Nanobody design against a bacterial acylphosphatase

Target, bacterial acylphosphatase: MSEPKDAPARDAGDVLVTVHGRVQGVGFRESMIAAAMALGVSGWVRNRIEGSVEAVLRGTPQARQALLRWSQRGPAAARVERVEVRPASAQESELVRDGFRRLETR

Starting nanobody, numbered sequentially along the chain: EVQLQASGGGFVQPGGSLRLSCAASGAISSIYGMGWFRQAPGKEREFVSAITAGRVPIHYYADSVKGRFTISRDNSKNTVYLQMNSLRAEDTATYYCAWGTPDTGSGDYAYWGQGTQVTVSS

In silico complex, binder last:
């Protein structure tokens, strides 16, 4: 089994996560901030106007994976249908500060 | 033990669209997901997209295809699709589907299908 040419570099970078389902108005962002802080993940989270929750995750691959797994369930009131993951863009990564913070809805 | 059949490749002009299919048969396990990889002549195989198993799937995308490709799954047919829009010449490659355990931008894939050729040229 040969490895993809770009595989090693991709595990070091920020990821953009989009959570779809009944995920707004259910405390998702607040719970995600608490989970991120507990896991040592930096980044940000915001609602999107089309109804999804969007976040950038910065941290070790293990910490990012743990928060990603948490996002598959979210808080008790949420009903997550699917999660999408891609590398974060430079612009998205530039919004990361210390800790994990809420951004305005877009 | 598991056989994967990739199809849907072809010739298309830049800006066009294609939809690839990967159908699984044999000793299929619902705990595994599927991924798409591609290999152009003279280059190493690279990750394109993947989707995990389960009720709440995770959809992974390589940076090079974000916003243009969409992965989806039809569990009733044990089939995964890759909708490829806004195709560019650099998308020309043999596309392979694989079955295994996707994770963040990578995964562990035990079974591989035969490729389907995608050619994007004027």
């Amino acid at each position: 089994m040969s490895e993809p040419k770009d595989a090693p570099a991709r595990d070091a970078g920020d990821v953009l996560v989009t959570v779809h389902g009944r995920v707004q108005g259910v405390g998702f962002r607040e719970s995600m901030i608490a989970a991120a802080m507990a896991l040592g993940v930096s980044g940000w989270v915001r609602n999107r106007i089309e109804g999804s929750v969007e976040a950038v995750l910065r941290g070790t691959p293990q910490a990012r994976q743990a928060l990603l797994r948490w996002s598959q369930r979210g808080p008790a009131a949420a009903r997550v249908e699917r999660v999408e993951v891609r590398p974060a863009s430079a612009q998205e990564s530039e919004l990361v500060r210390d800790g994990f913070r809420r951004l305005e809805t877009r | 033990e598991v056989q994967l059949q990739a199809s849907g490749g072809g010739f298309v002009q830049p800006g066009g669209s294609l939809r690839l299919s990967c159908a699984a048969s044999g000793a299929i396990s619902s705990i595994y997901g599927m991924g798409w990889f591609r290999q152009a002549p003279g280059k190493e195989r690279e990750f394109v997209s993947a989707i995990t198993a389960g009720r709440v799937p995770i959809h992974y995308y390589a940076d090079s295809v974000k916003g243009r490709f969409t992965i989806s799954r039809d569990n009733s047919k044990n089939t995964v699709y890759l909708q490829m829009n806004s195709l560019r010449a650099e998308d020309t490659a043999t596309y392979y589907c694989a079955w295994g355990t996707p994770d963040t931008g990578s995964g562990d894939y035990a079974y591989w299908g035969q490729g389907t050729q995608v050619t994007v040229s004027s």

All structures and outcomes here were computed, and none was measured.

The first candidate, P57N + Y109I, came out far behind the starting design in the prediction. The binder's Pro57, in CDR2, had rested against target Arg82 and shared a backbone hydrogen bond with Val83, while Tyr109 in CDR3 had no regular contact. The candidate had no reliable pose. Proline may have held CDR2 in shape, but either mutation could have been responsible.

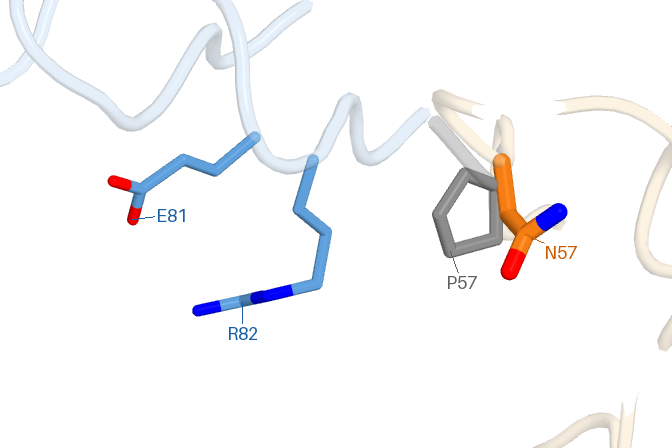
P57N near target Glu81 and Arg82, with the old side chain in gray, the new one in orange and target residues in blue. Only one of the repeated predictions is pictured each time, with dashes for its possible hydrogen bonds; some don't hold up in repeat predictions, and the text doesn't count them.

P57D + D108R was also strongly disfavored by the calculation, and its placement was uncertain. An aspartate at 57 could in principle have paired with target Arg82, but it cost the proline ring that lay there. The charge reversal at CDR3 position 108, which had no lasting contact, confounded the comparison.

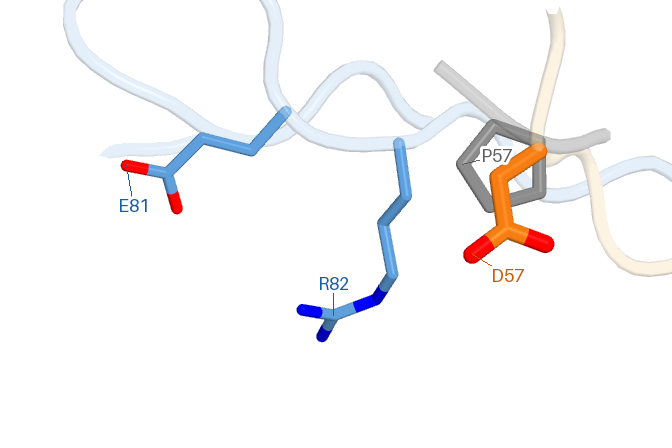
P57D laid onto the parent's pose, with target Glu81 and Arg82.

With D103S + Y109R, the modelled interaction got much weaker and no dependable pose emerged. In the parent's CDR3, Asp103 had only grazed target Gln65 and Tyr109 had no steady partner, so lost contacts explained little.

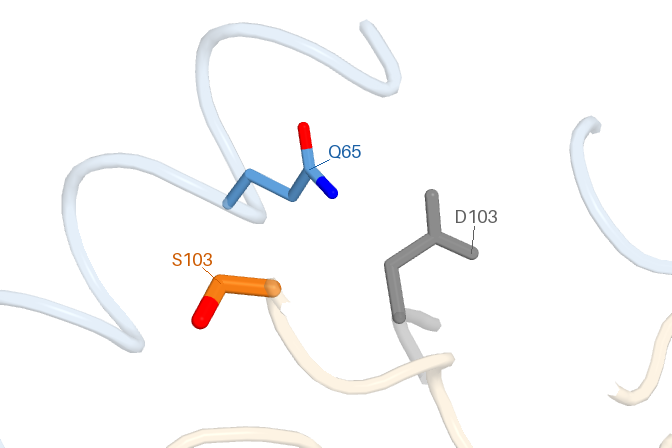
D103S laid onto the parent's pose, with target Gln65.

V56Q + P57H was predicted to bind far more weakly. The binder's Val56 had nestled against target Gln72, Val80 and Arg82, with its backbone hydrogen-bonded to Gln72. Larger, polar side chains at both 56 and 57 may have disturbed this stretch of CDR2, although the model was too uncertain to show how.

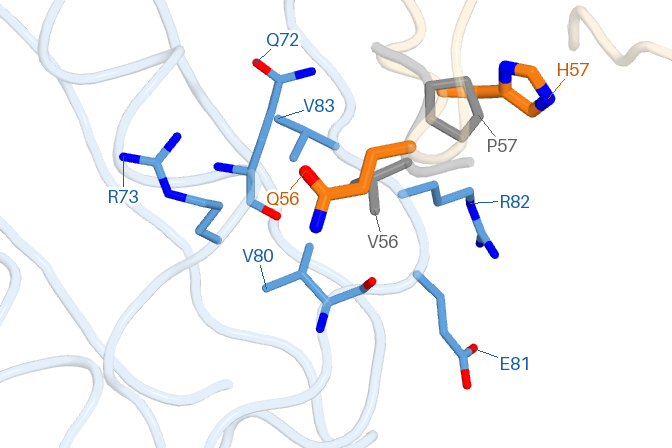
V56Q + P57H laid onto the parent's pose, with target Gln72, Arg73 and Val80 to Val83.

S106T came out ahead in the prediction and became the parent. Neither serine nor threonine at this CDR3 position touched the target consistently. The added methyl group might have restricted the loop's motion, but no contact accounted for the gain.

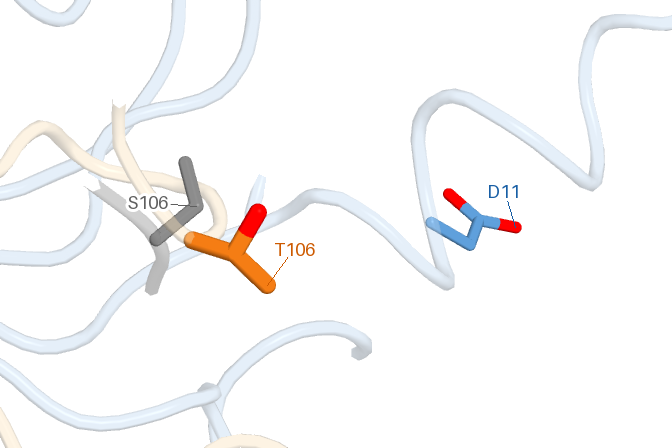
S106T near target Asp11.

I58Y fell far behind in the prediction. The binder's Ile58, in CDR2, had sat against Leu68 and Gln72 on a target helix and Val83 on a target strand. The tyrosine variant could not be placed with confidence, suggesting that an aromatic ring was too bulky for that space.

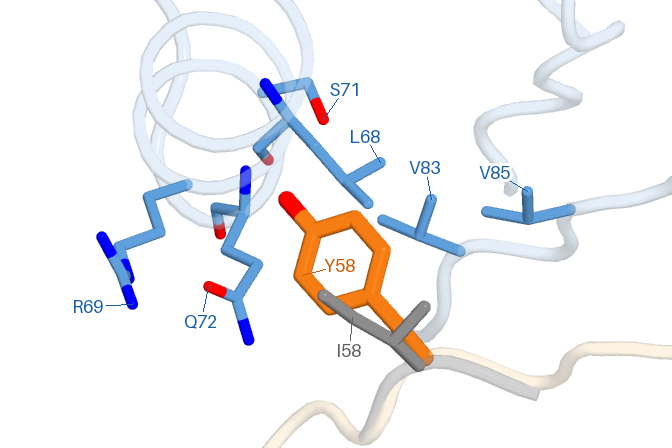
I58Y laid onto the parent's pose, with target Leu68, Arg69, Ser71, Gln72, Val83 and Val85.

The calculation favored A53R, which joined S106T in the parent. This CDR2 position had no persistent target contact as either alanine or arginine, so the benefit could not be traced to a salt bridge or any other direct interaction.

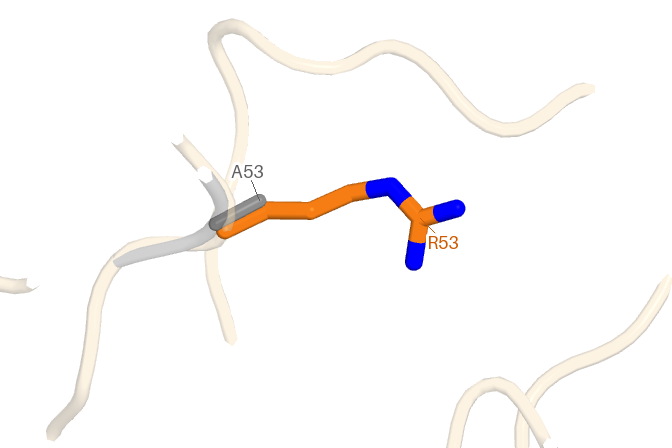
A53R, with no target residue close enough to draw.

G54S left the prediction essentially unchanged and was not kept. Where the CDR2 glycine had made no regular contact, serine hydrogen-bonded to target Gln72, and the binder's framework Tyr60 gained a hydrogen bond to target Gln65. Such bonds may do little more than replace those made with water.

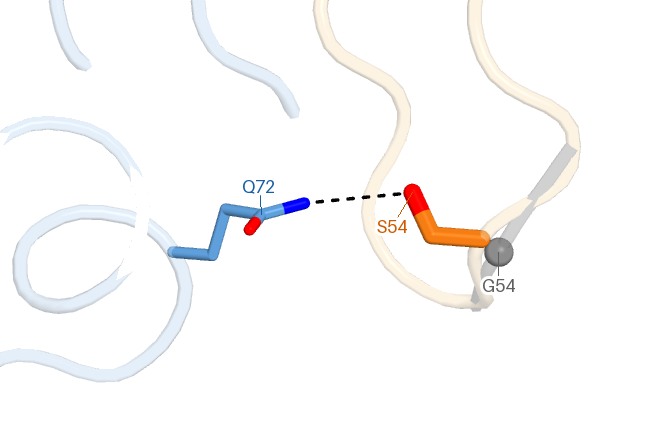
G54S beside target Gln72.

V56L made the modelled interaction much weaker, leaving no trustworthy pose. Leucine kept the hydrophobic character of valine but was longer and branched farther from the backbone. The fit against target Gln72, Val80 and Arg82 therefore seemed to depend on size and shape.

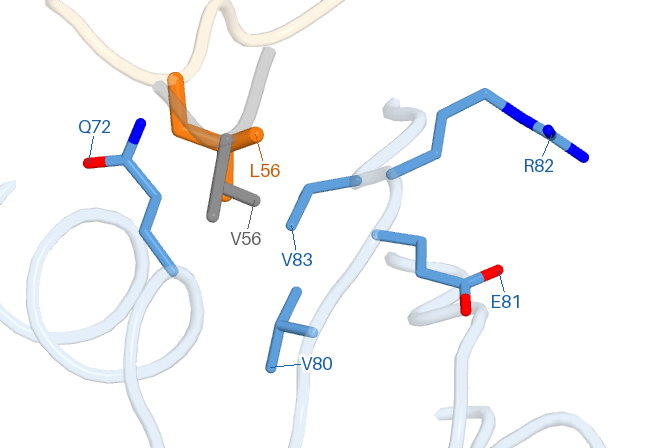
V56L with target Gln72 and Val80 to Val83.

P102L was disfavored by the calculation. The CDR3 proline had brushed target Gln65, whereas leucine had no stable contact. The pose moved, bringing the binder's Phe47 against target Pro8 and its Trp112 against target Glu3. These new contacts near the target's N-terminus did not compensate, perhaps because proline had been shaping the loop.

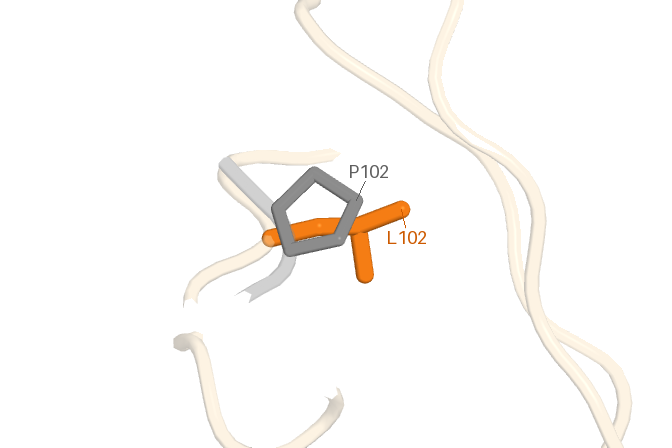
P102L, with no target residue near enough to show.

G105D was predicted to bind much more weakly and gave no reliable pose. The binder's Gly105, in CDR3, had lain lightly against target Arg10, Asp11, Ala12 and Arg64. A side chain may have crowded this spot or restricted the backbone, and the new charge could have been repelled by Asp11 despite the nearby arginines.

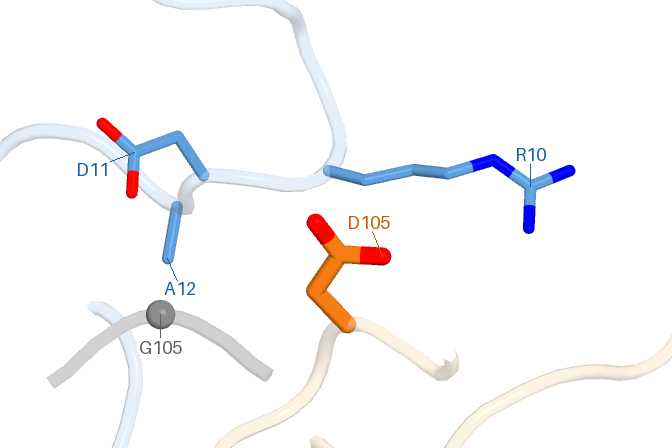
G105D laid onto the parent's pose, with target Arg10, Asp11 and Ala12.

P102L + T104F came out behind in the prediction. The parent's Thr104, in CDR3, had packed against target Val15, Arg64 and Leu68, with a hydrogen bond to Arg64 and a backbone hydrogen bond to Gln65. Phenylalanine merely skimmed Gln65, and Leu102 again lost proline's light contact. The pose shifted and the binder's Phe47 met target Pro8, as with P102L alone, so the setback could not be assigned to phenylalanine.

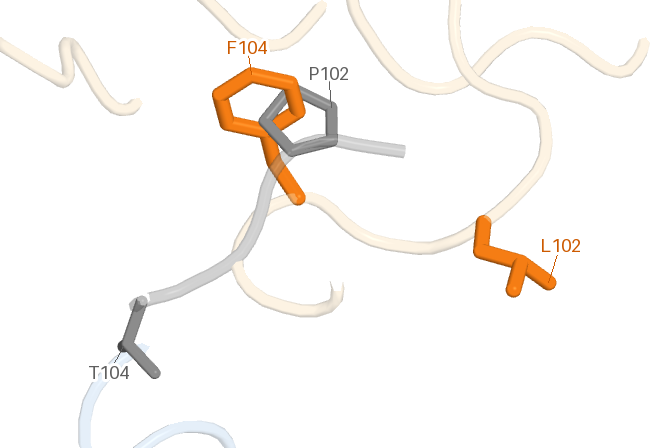
T104F + P102L with the old binder laid onto the new pose and no target residue in drawing range.

For D103G, the predicted binding was far weaker. The only contact lost was a faint one with target Gln65, too little to explain the drop. Aspartate may instead have supported a CDR3 conformation that flexible glycine could not maintain.

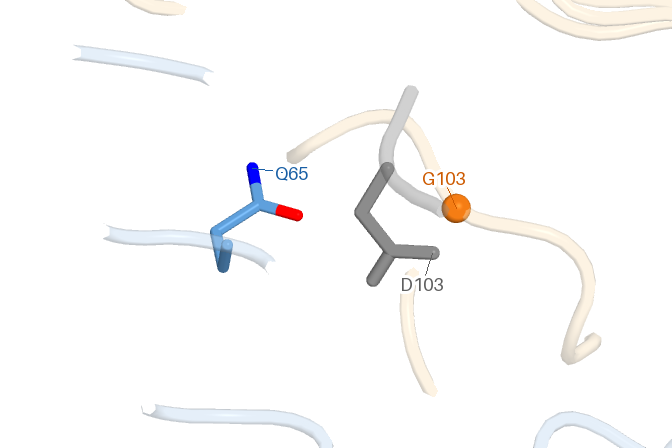
D103G near target Gln65.

V56I + T106S was heavily disfavored by the calculation, with no convincing pose. Isoleucine added a carbon to the CDR2 side chain facing target Gln72, Val80 and Arg82. Serine undid the earlier gain at 106, where threonine now lightly touched target Arg10. Both changes could have contributed.

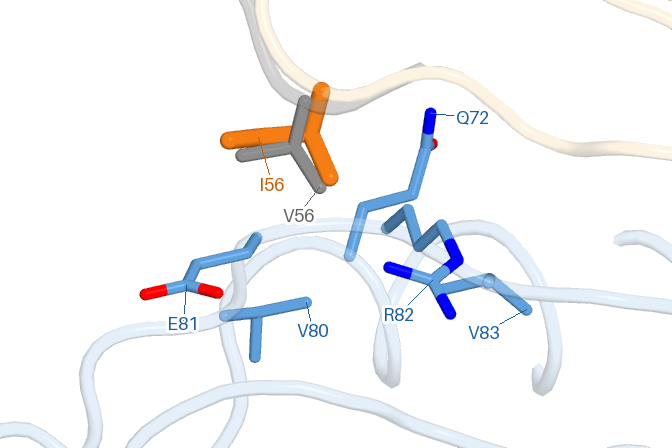
V56I with target Gln72 and Val80 to Val83.

The modelled interaction weakened with D103P + T104M. The binder shifted, and Pro103 lacked aspartate's slight contact with target Gln65. Methionine lost all of threonine's packing and hydrogen bonding and only glanced off target Pro8. Either a distorted loop or the longer side chain could have displaced it.

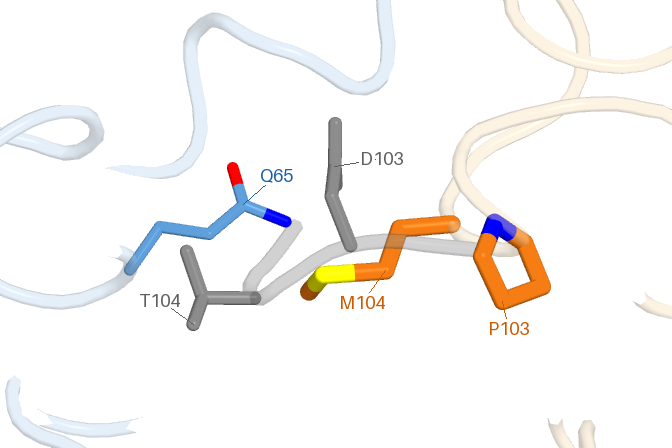
T104M + D103P with the old binder laid onto the new pose, showing target Gln65.

Y32A + T104I was predicted to bind more tightly and became the parent. Isoleucine gave up the hydrogen bond to target Arg64 but kept the backbone bond to Gln65, and it packed against Gln65 as well as Val15, Arg64 and Leu68. The pose adjusted, and the binder's Ile58 lost contact with target Val83. Isoleucine is β-branched like threonine but more hydrophobic, which plausibly suited this patch. CDR1 position 32 had no steady contact before or after, but an indirect contribution from Y32A could not be excluded.

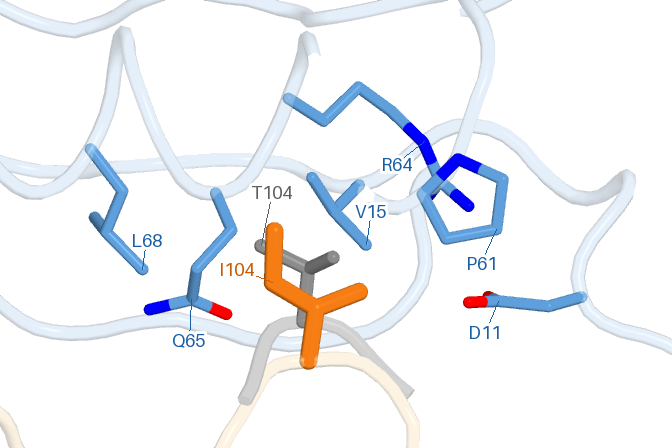
T104I among target Asp11, Val15, Pro61, Arg64, Gln65 and Leu68.

P57L + I58L landed far behind the new parent in the prediction and could not be placed reliably. It removed the proline lying against target Arg82 and moved the branch point of the side chain facing Leu68 and Gln72. Hydrophobicity alone was apparently not enough for this pair of CDR2 positions.

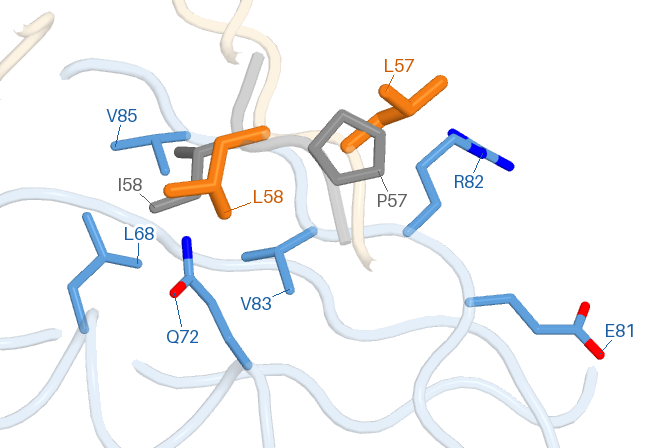
I58L + P57L with target Leu68, Gln72, Glu81, Arg82, Val83 and Val85.

The calculation strongly disfavored I104Y. In a shifted pose, tyrosine kept contact with target Val15 and reached Pro87, but lost the packing against Arg64, Gln65 and Leu68 and the backbone hydrogen bond to Gln65. The ring was probably too large to sit against the helix as isoleucine had.

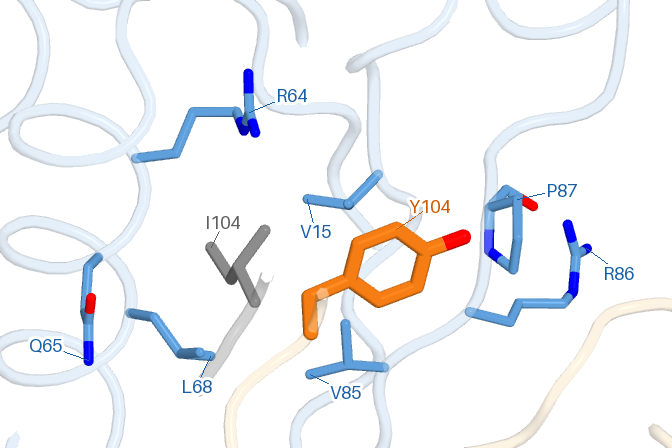
I104Y with target Val15, Arg64, Gln65, Leu68 and Val85 to Pro87.

With V56L + G105N, predicted binding became much weaker. Leu56 retained the backbone hydrogen bond to target Gln72 but lost valine's packing against Gln72, Val80 and Arg82. Asn105 exchanged glycine's faint contact with target Asp11 for equally faint ones with Pro61 and Arg64. The pose moved, and the binder's Ile58 regained target Val83 without offsetting the losses. V56L had already been costly alone, so asparagine's share was unclear.

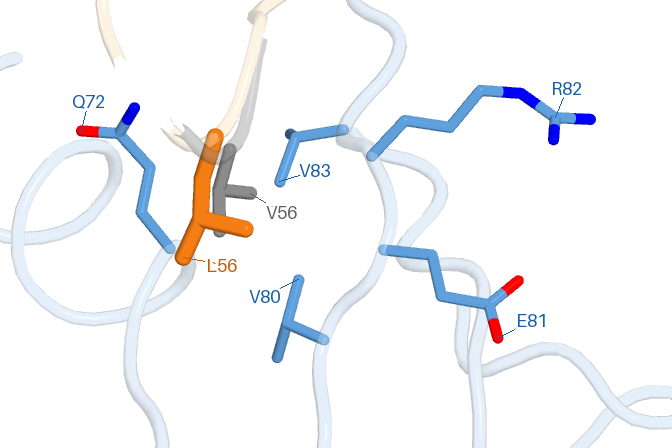
V56L with target Gln72 and Val80 to Val83.

The best design overall carried Y32A + A53R + T104I + S106T. It came out far ahead of the start in the prediction, with a confidently modelled interface.

Final sequence: EVQLQASGGGFVQPGGSLRLSCAASGAISSIAGMGWFRQAPGKEREFVSAITRGRVPIHYYADSVKGRFTISRDNSKNTVYLQMNSLRAEDTATYYCAWGTPDIGTGDYAYWGQGTQVTVSS

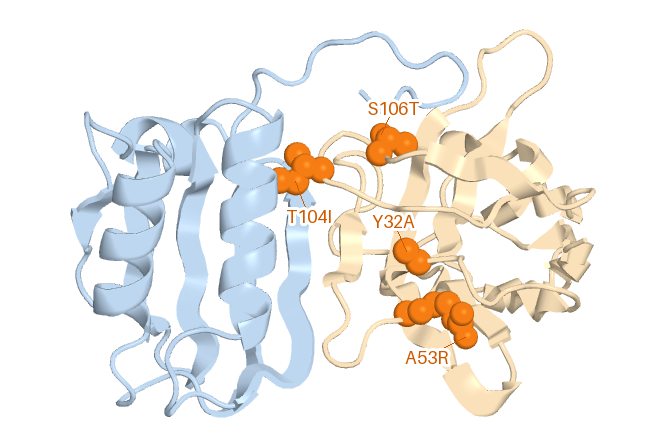
The final complex, with the target in pale blue, the binder in pale orange and side chains that differ from the start as orange spheres.

The predictions favored a binder that ran along the target's strand and gripped the neighboring helix. Pro57, His59 and Tyr61 of the binder made backbone hydrogen bonds to target Val83 and Val85, with His59 also lying against Arg82 and Glu84. Binder Tyr60 packed against target Leu68 and Val85 and hydrogen-bonded to Gln65. Binder Asp63 rested on target Pro87, and Lys66 on Arg86 despite their like charges. Positions 59 to 66 were never varied, so their best side chains remained unknown.

In the binder's CDR2, the calculation preferred a small branched valine at 56, proline at 57 and isoleucine at 58, although proline was only ever replaced alongside another mutation. In CDR3 it preferred a compact β-branched residue at 104, against target Val15, Arg64, Gln65 and Leu68, with isoleucine in the best design. It also favored keeping Pro102, Asp103 and Gly105, and including Arg53 and Thr106, though all had little or no direct contact. Designs with larger side chains at 56, aromatic rings at 58 or 104, methionine at 104 or a side chain at 105 were all disfavored, and added hydrogen bonds or peripheral contacts were not enough to strengthen the predicted binding.